# Side-chain substitutions in a nanobody directed at a phosphopantetheine-containing protein

The target is a phosphopantetheine-containing protein from Actinomycetes, possibly a single domain of it. The site is a mostly helical surface that mixes hydrophobic and polar side chains, and the binder is a 121-residue nanobody.

Target sequence: MAVYEGAVAQVWADVIGVDVSEVDTVTSFFDVGGNSFLLIKLVDELNSVLGIETDIVALLEYSTIEEFVAHCNSRLDRAESEPA

Starting nanobody: EVQLVESGGGLVQPGGSLRLSCAASGRTDGIDVMGWFRQAPGKGRELVASIDVELGLTYYPDSVEGRFTISRDNAKRMVYLQMNSLRAEDTAVYYCAAFEDLSPDVIKAYWGQGTQVTVSS

Structure prediction before any mutation:
């Protein structure tokens, strides 16, 4: 089902060890202290908590919450794959 | 450049144990994280265990926590996965992985060729 920014922000906050109110959805994970160990943990927790199938490559390419959520939801927007 | 070679896979009965080994060679001084991933038929590759090289911090998904243990021997450049209380759902190809943080948002990943673990009665 749809992935939304609030749910991703909570997982992100838990992984980094900050309060969710400090999470900025347009700042890169790697600009707020993210590294490979935390990224691997983030991917696993996103998959288990949200029931999705993401991976490290996706998080490297879509490294802000806003970008990541838009990417995840693009798979649900198959109706928009038809040209206008 | 880093090469990873896994060993220790095989056939085991449910409830049994196996120990996987991963030998790392090449330029390993830049490696920040090592871990084990697995891929069952028809599924994506999923994390099994990871270890932070500098601090020794470990992480396990709920599906294996309490049953699997990752460890590292720096002198021998080895990483191990002790798997206990094995279940049929643990059947997969297990891959050793290493990750090098080249810059804040550039991570280089290295993968072994994989070793098959089959849990069947």

Numbering is sequential along each chain and follows no antibody scheme. All structures and outcomes here are computed predictions, not measurements.

Initially, nanobody V33, D52, L57 and Y59 surround target F37, while framework L47 and P61 meet target D44. In CDR3, F99 covers target I40 and I56, D101 hydrogen-bonds to target S36, D105 touches target F30, and I107 reaches target S36 and L60.

## 1. D52L/I107M

With D52L/I107M, computed binding goes down, and the starting design remains the current lead. Nanobody D52 originally rests against target F37, and I107 against target S36 and L60. The mutant cannot be placed reliably, so its contacts offer no explanation.

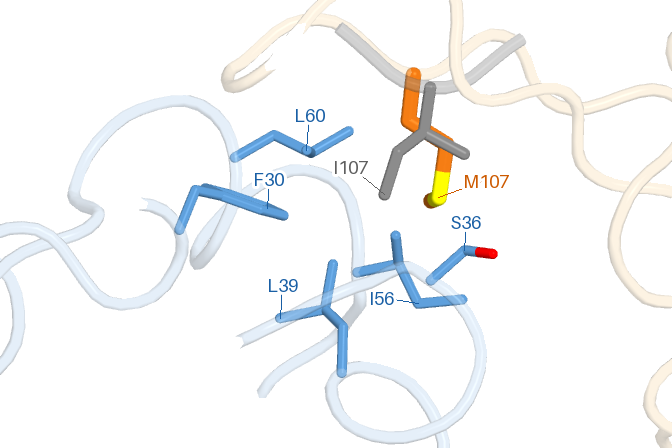
I107M near target F30, S36 and L60, with the old side chain gray, the new one orange and target residues blue. Throughout, dashed lines are the polar contacts of just the one model drawn; the description keeps to bonds found in a majority of the models.

## 2. V33T

V33T is predicted to boost binding, and this mutant becomes the current lead. In CDR1, threonine keeps valine's contacts with target S36, F37 and I40, and adds hydrogen bonds to S36 and the F37 backbone. The gain probably comes from supplying a hydroxyl with little change in shape.

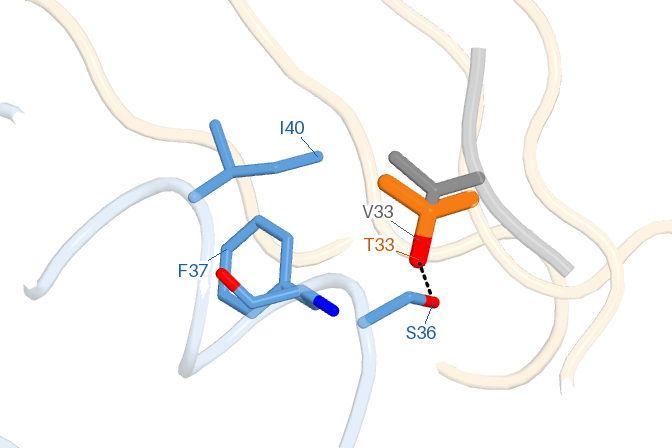
V33T beside target S36, F37 and I40.

## 3. D101G

D101G sends computed binding sharply down. The aspartate hydrogen-bonds to the side chain and backbone of target S36, which glycine only grazes. Nanobody T33 also loses its bond to that serine, and a new one from nanobody D32 apparently cannot compensate.

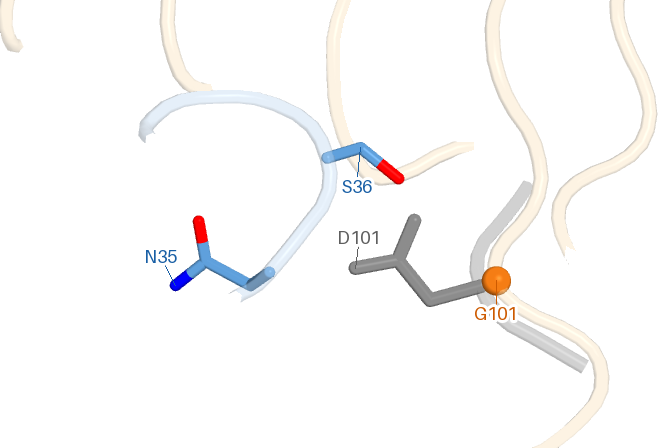
D101G with target N35 and S36.

## 4. D101N/D105S

D101N/D105S is predicted to diminish binding greatly. Although similar in size to aspartate, N101 loses the hydrogen bonds to target S36. Nanobody S105 still meets target F30, but P61 leaves target D44. The carboxylate at 101 seems important, though this pair does not isolate it.

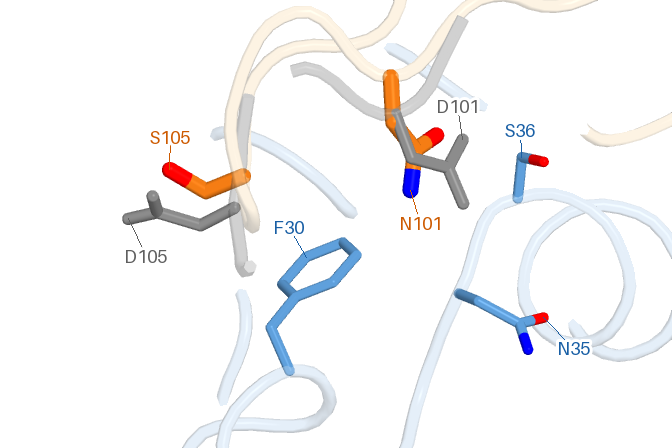
D101N/D105S near target F30, N35 and S36.

## 5. S50R/L57V

Computed binding drops steeply with S50R/L57V. Both CDR2 residues touch target F37 in the current lead, whereas the mutant has no dependable bound arrangement. A long, charged arginine may not fit where serine sits, although the valine could also contribute.

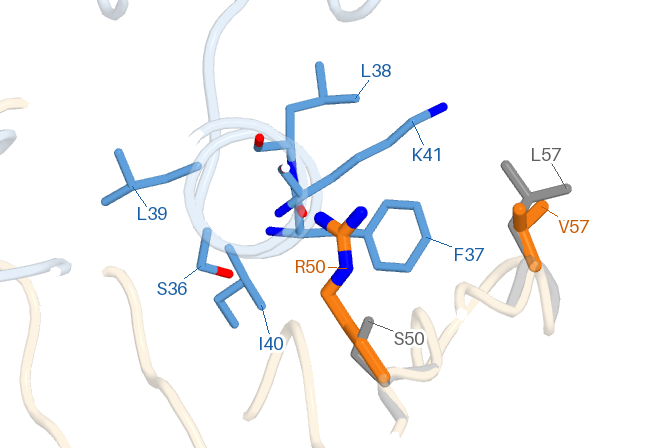
S50R/L57V laid onto the earlier design's pose, near target F37, I40 and K41.

## 6. T33Y/F99W

For T33Y/F99W, the prediction is greatly diminished binding. Tyrosine replaces the threonine bonded to target S36 and F37, while tryptophan enlarges the ring facing target I40 and I56. The resulting complex is uncertain, and crowding is one plausible cause.

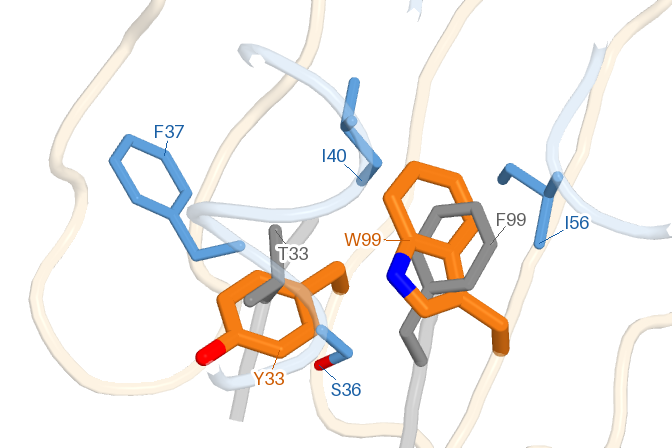
T33Y/F99W among target S36, F37, I40 and I56.

## 7. F99N/D105E

F99N/D105E takes computed binding far down. Nanobody F99 previously covers target I40 and I56, and D105 meets target F30, but the mutant's placement is unresolved. A small polar amide is presumably a poor replacement for a ring against isoleucines.

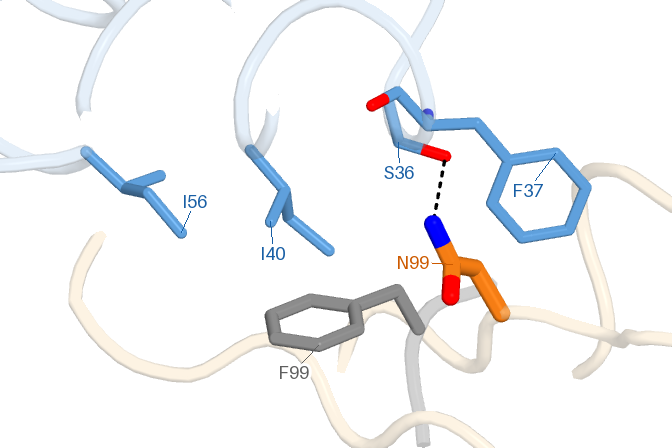
F99N facing target I40 and I56.

## 8. T33N/D52M

T33N/D52M is expected to diminish binding severely. Methionine preserves the contact with target F37. Asparagine also touches that ring but loses threonine's hydrogen bonds and its contacts with target S36 and I40, suggesting that position 33 needs a particular geometry as well as polarity.

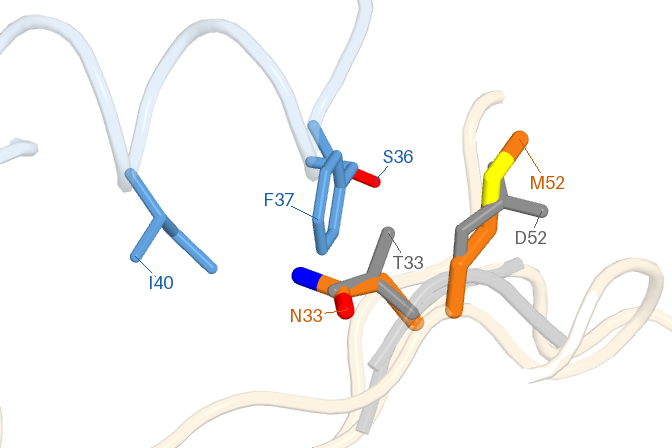
T33N/D52M around target S36, F37 and I40.

## 9. Y59N/D105E

Computed binding goes down with Y59N/D105E. The shorter N59 retains target F37 and K41 but loses E45 and the hydrogen bond to D44, from which nanobody P61 also separates. Nanobody E105 keeps target F30 but brings its negative charge near target D31. Either effect could be responsible.

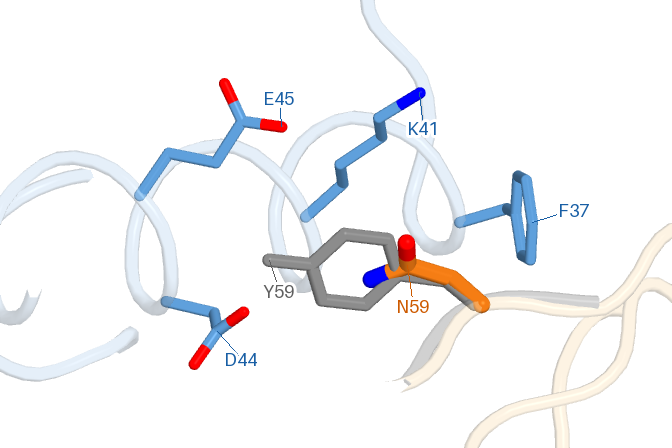
Y59N alongside target F37, K41, D44 and E45.

## 10. S50W/I51Y

S50W/I51Y brings a large fall in computed binding. In the current lead, S50 lies against target F37 and I51 scarcely reaches it. No trustworthy complex emerges with aromatic residues here, perhaps because they obstruct the interface or distort CDR2.

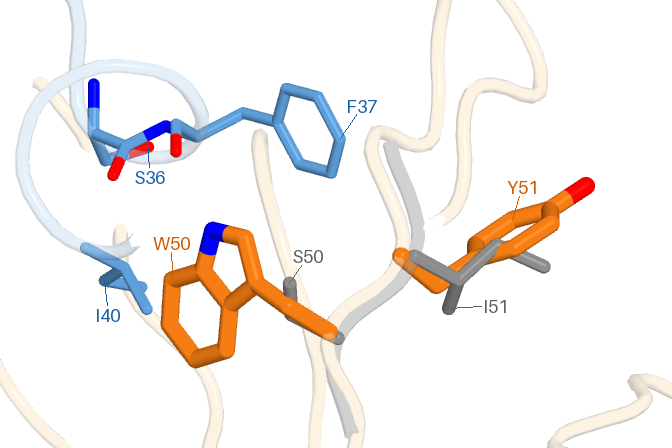
S50W/I51Y superimposed on the earlier design's pose, with target S36, F37 and I40.

## 11. L57D

L57D leaves computed binding essentially unchanged and is not adopted at this step. Aspartate contacts target F37 as leucine does, which suggests that this CDR2 position need not be hydrophobic.

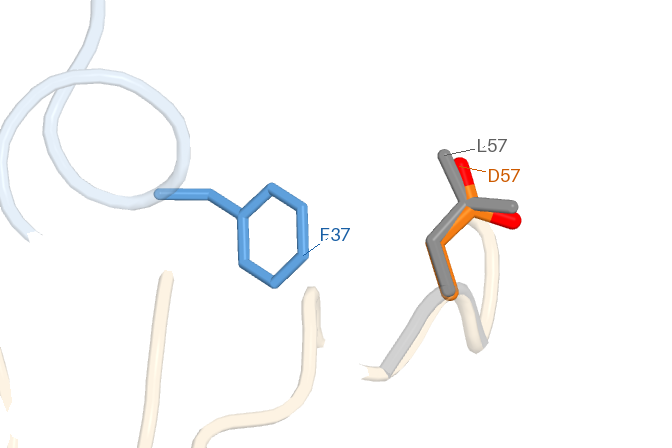
L57D next to target F37.

## 12. D52L/D105G

Computed binding goes up with D52L/D105G, and both substitutions join V33T in the current lead. Leucine offers target F37 a nonpolar neighbour in place of a charge, while glycine largely withdraws from target F30.

Elsewhere, nanobody P104 now meets target F30, F99 reaches target S36, and the nanobody's own framework F37 touches target I56, although T33 loses target I40. Better hydrophobic matching and a resettled CDR3 may both help. Since D52L also appears in mutant 1, the loss there may reflect I107M or the different background.

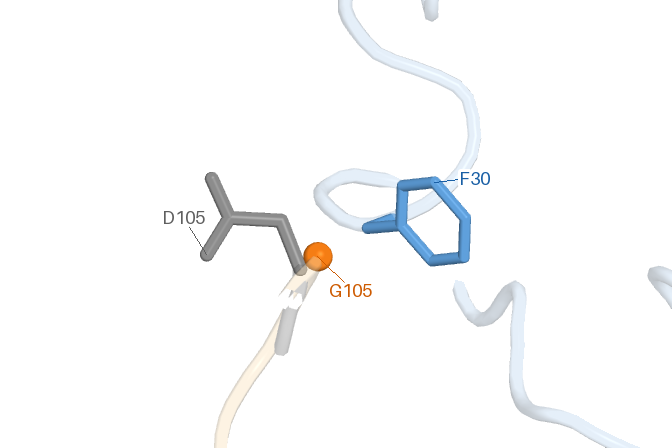
D105G beside target F30.

## 13. Y59K

Y59K alone is predicted to diminish binding drastically. Tyrosine spans target F37, K41 and D44 and hydrogen-bonds to D44, whereas the lysine mutant cannot be positioned with confidence. Lysine could in principle pair with the aspartate, but it lacks the ring and may be repelled by target K41.

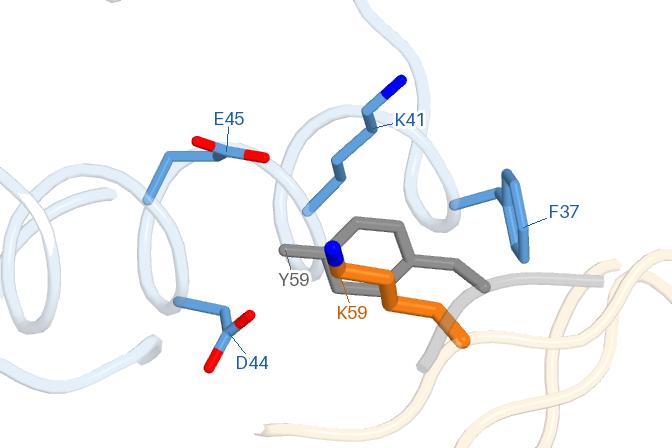
Y59K near target F37, K41, D44 and E45.

## 14. L57D/A109I

L57D/A109I is predicted to boost binding, and both substitutions enter the current lead. D57 maintains the contact with target F37, while I109 in CDR3 just brushes target I56, where alanine has no steady contact. The neutral result of L57D alone points toward A109I, but the background has changed, and so slight a contact explains little.

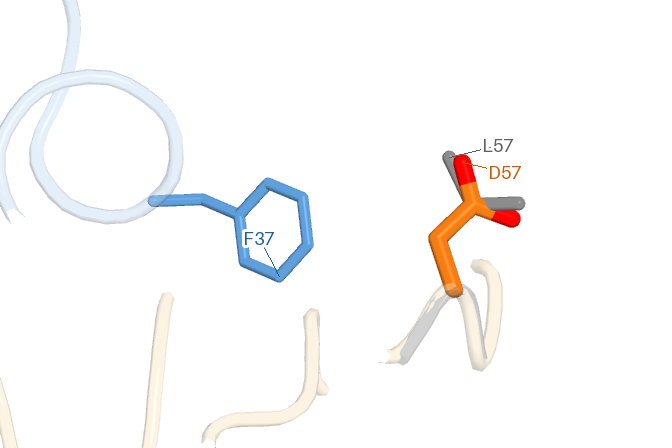
L57D with target F37.

## 15. Y59G/I109S

With Y59G/I109S, computed binding goes far down. Glycine keeps only a glancing contact with target F37, giving up K41 and D44, and nanobody P61 loses target D44 too. Serine forfeits the light touch on target I56. Removal of the tyrosine is probably the greater cost.

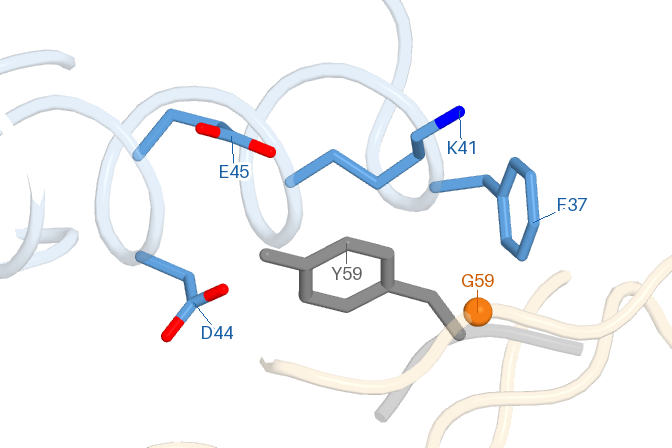
Y59G opposite target F37, K41, D44 and E45.

## 16. S50F/D57Y

S50F/D57Y strongly diminishes predicted binding. Y57 still meets target F37. F50 settles against target I40, which serine hardly reaches, but framework L47 loses its own contact there. Bulk at position 50 may displace existing packing, although it is never tested alone.

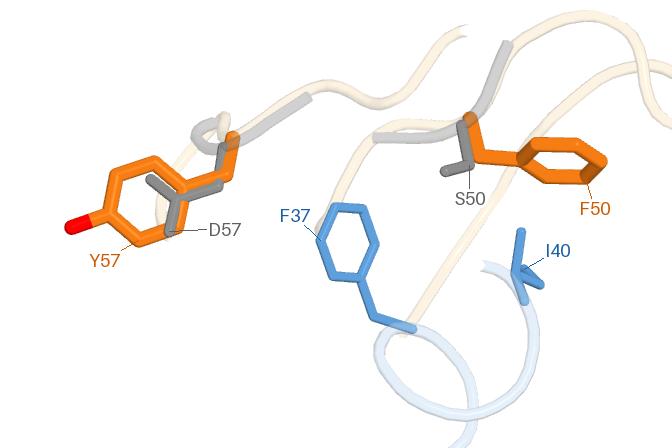
S50F/D57Y beside target F37 and I40.

## 17. G105W/I107Y

Computed binding falls heavily with G105W/I107Y. Tryptophan engages target F30 and D31, tyrosine adds target N35 to isoleucine's contacts, and nanobody D32 gains a bond to target S36. However, nanobody D101 loses its packing and backbone hydrogen bond with that serine, and P104 leaves target F30. The larger rings seem to gain surface at the expense of more valuable interactions.

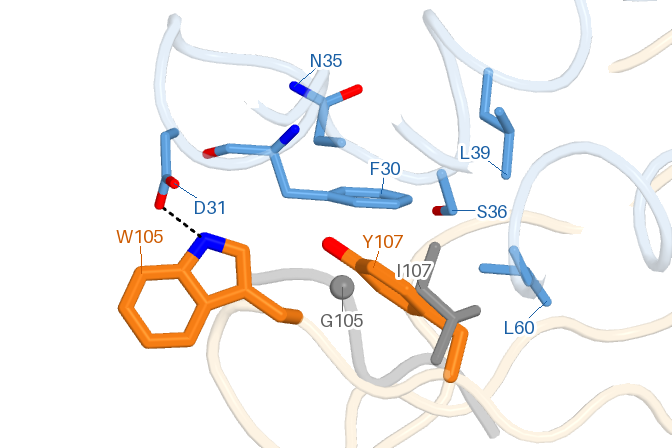
G105W/I107Y among target F30, D31, N35, S36 and L60.

## 18. D32S/Y59N

D32S/Y59N is predicted to diminish binding. In CDR1, S32 turns a marginal contact with target S36 into a hydrogen bond. N59 keeps target F37 and K41, but both it and nanobody P61 lose target D44, which apparently outweighs the new bond.

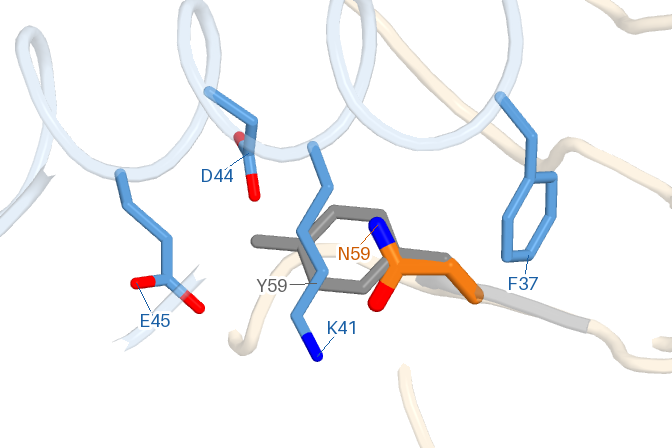
Y59N with target F37, K41, D44 and E45.

## The final design and what the target favors

The best design is mutant 14, which carries V33T/D52L/L57D/D105G/A109I and has far better predicted binding than the start, with a confidently modelled interface.

Final sequence: EVQLVESGGGLVQPGGSLRLSCAASGRTDGIDTMGWFRQAPGKGRELVASILVELGDTYYPDSVEGRFTISRDNAKRMVYLQMNSLRAEDTAVYYCAAFEDLSPGVIKIYWGQGTQVTVSS

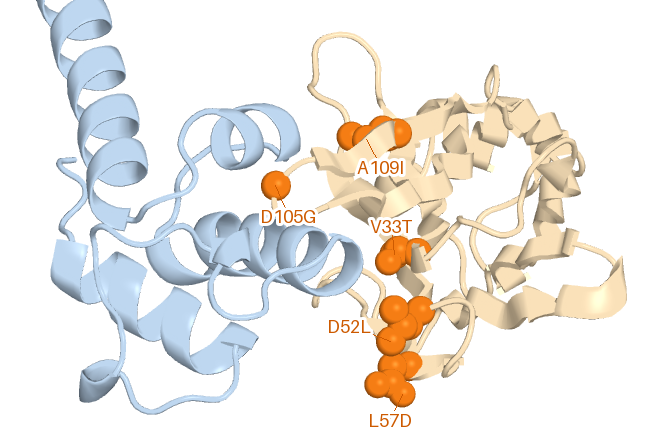
The final complex, with the target pale blue, the nanobody pale orange and side chains that differ from the start as orange spheres.

The predictions favor precise hydrogen bonding around target S36, supplied by a compact threonine at nanobody position 33 and an aspartate at 101. They also favor tyrosine at 59, which lies along target F37 and K41 while bonding to D44. Nonpolar nanobody residues complete the interface: L52 against target F37, L47 and F99 against target I40, and P104 and I107 against target F30. Position 57 accepts leucine or aspartate, while nanobody L52, G105 and I109 are supported only as members of paired substitutions.

The clearest changes to avoid are those that remove nanobody D101 or Y59. Paired substitutions also argue against bulky residues at 33 and 50, large aromatics at 105 and 107, and replacement of F99. In these predictions, added contacts do not make up for disrupting the existing hydrogen bonds to target S36 and D44.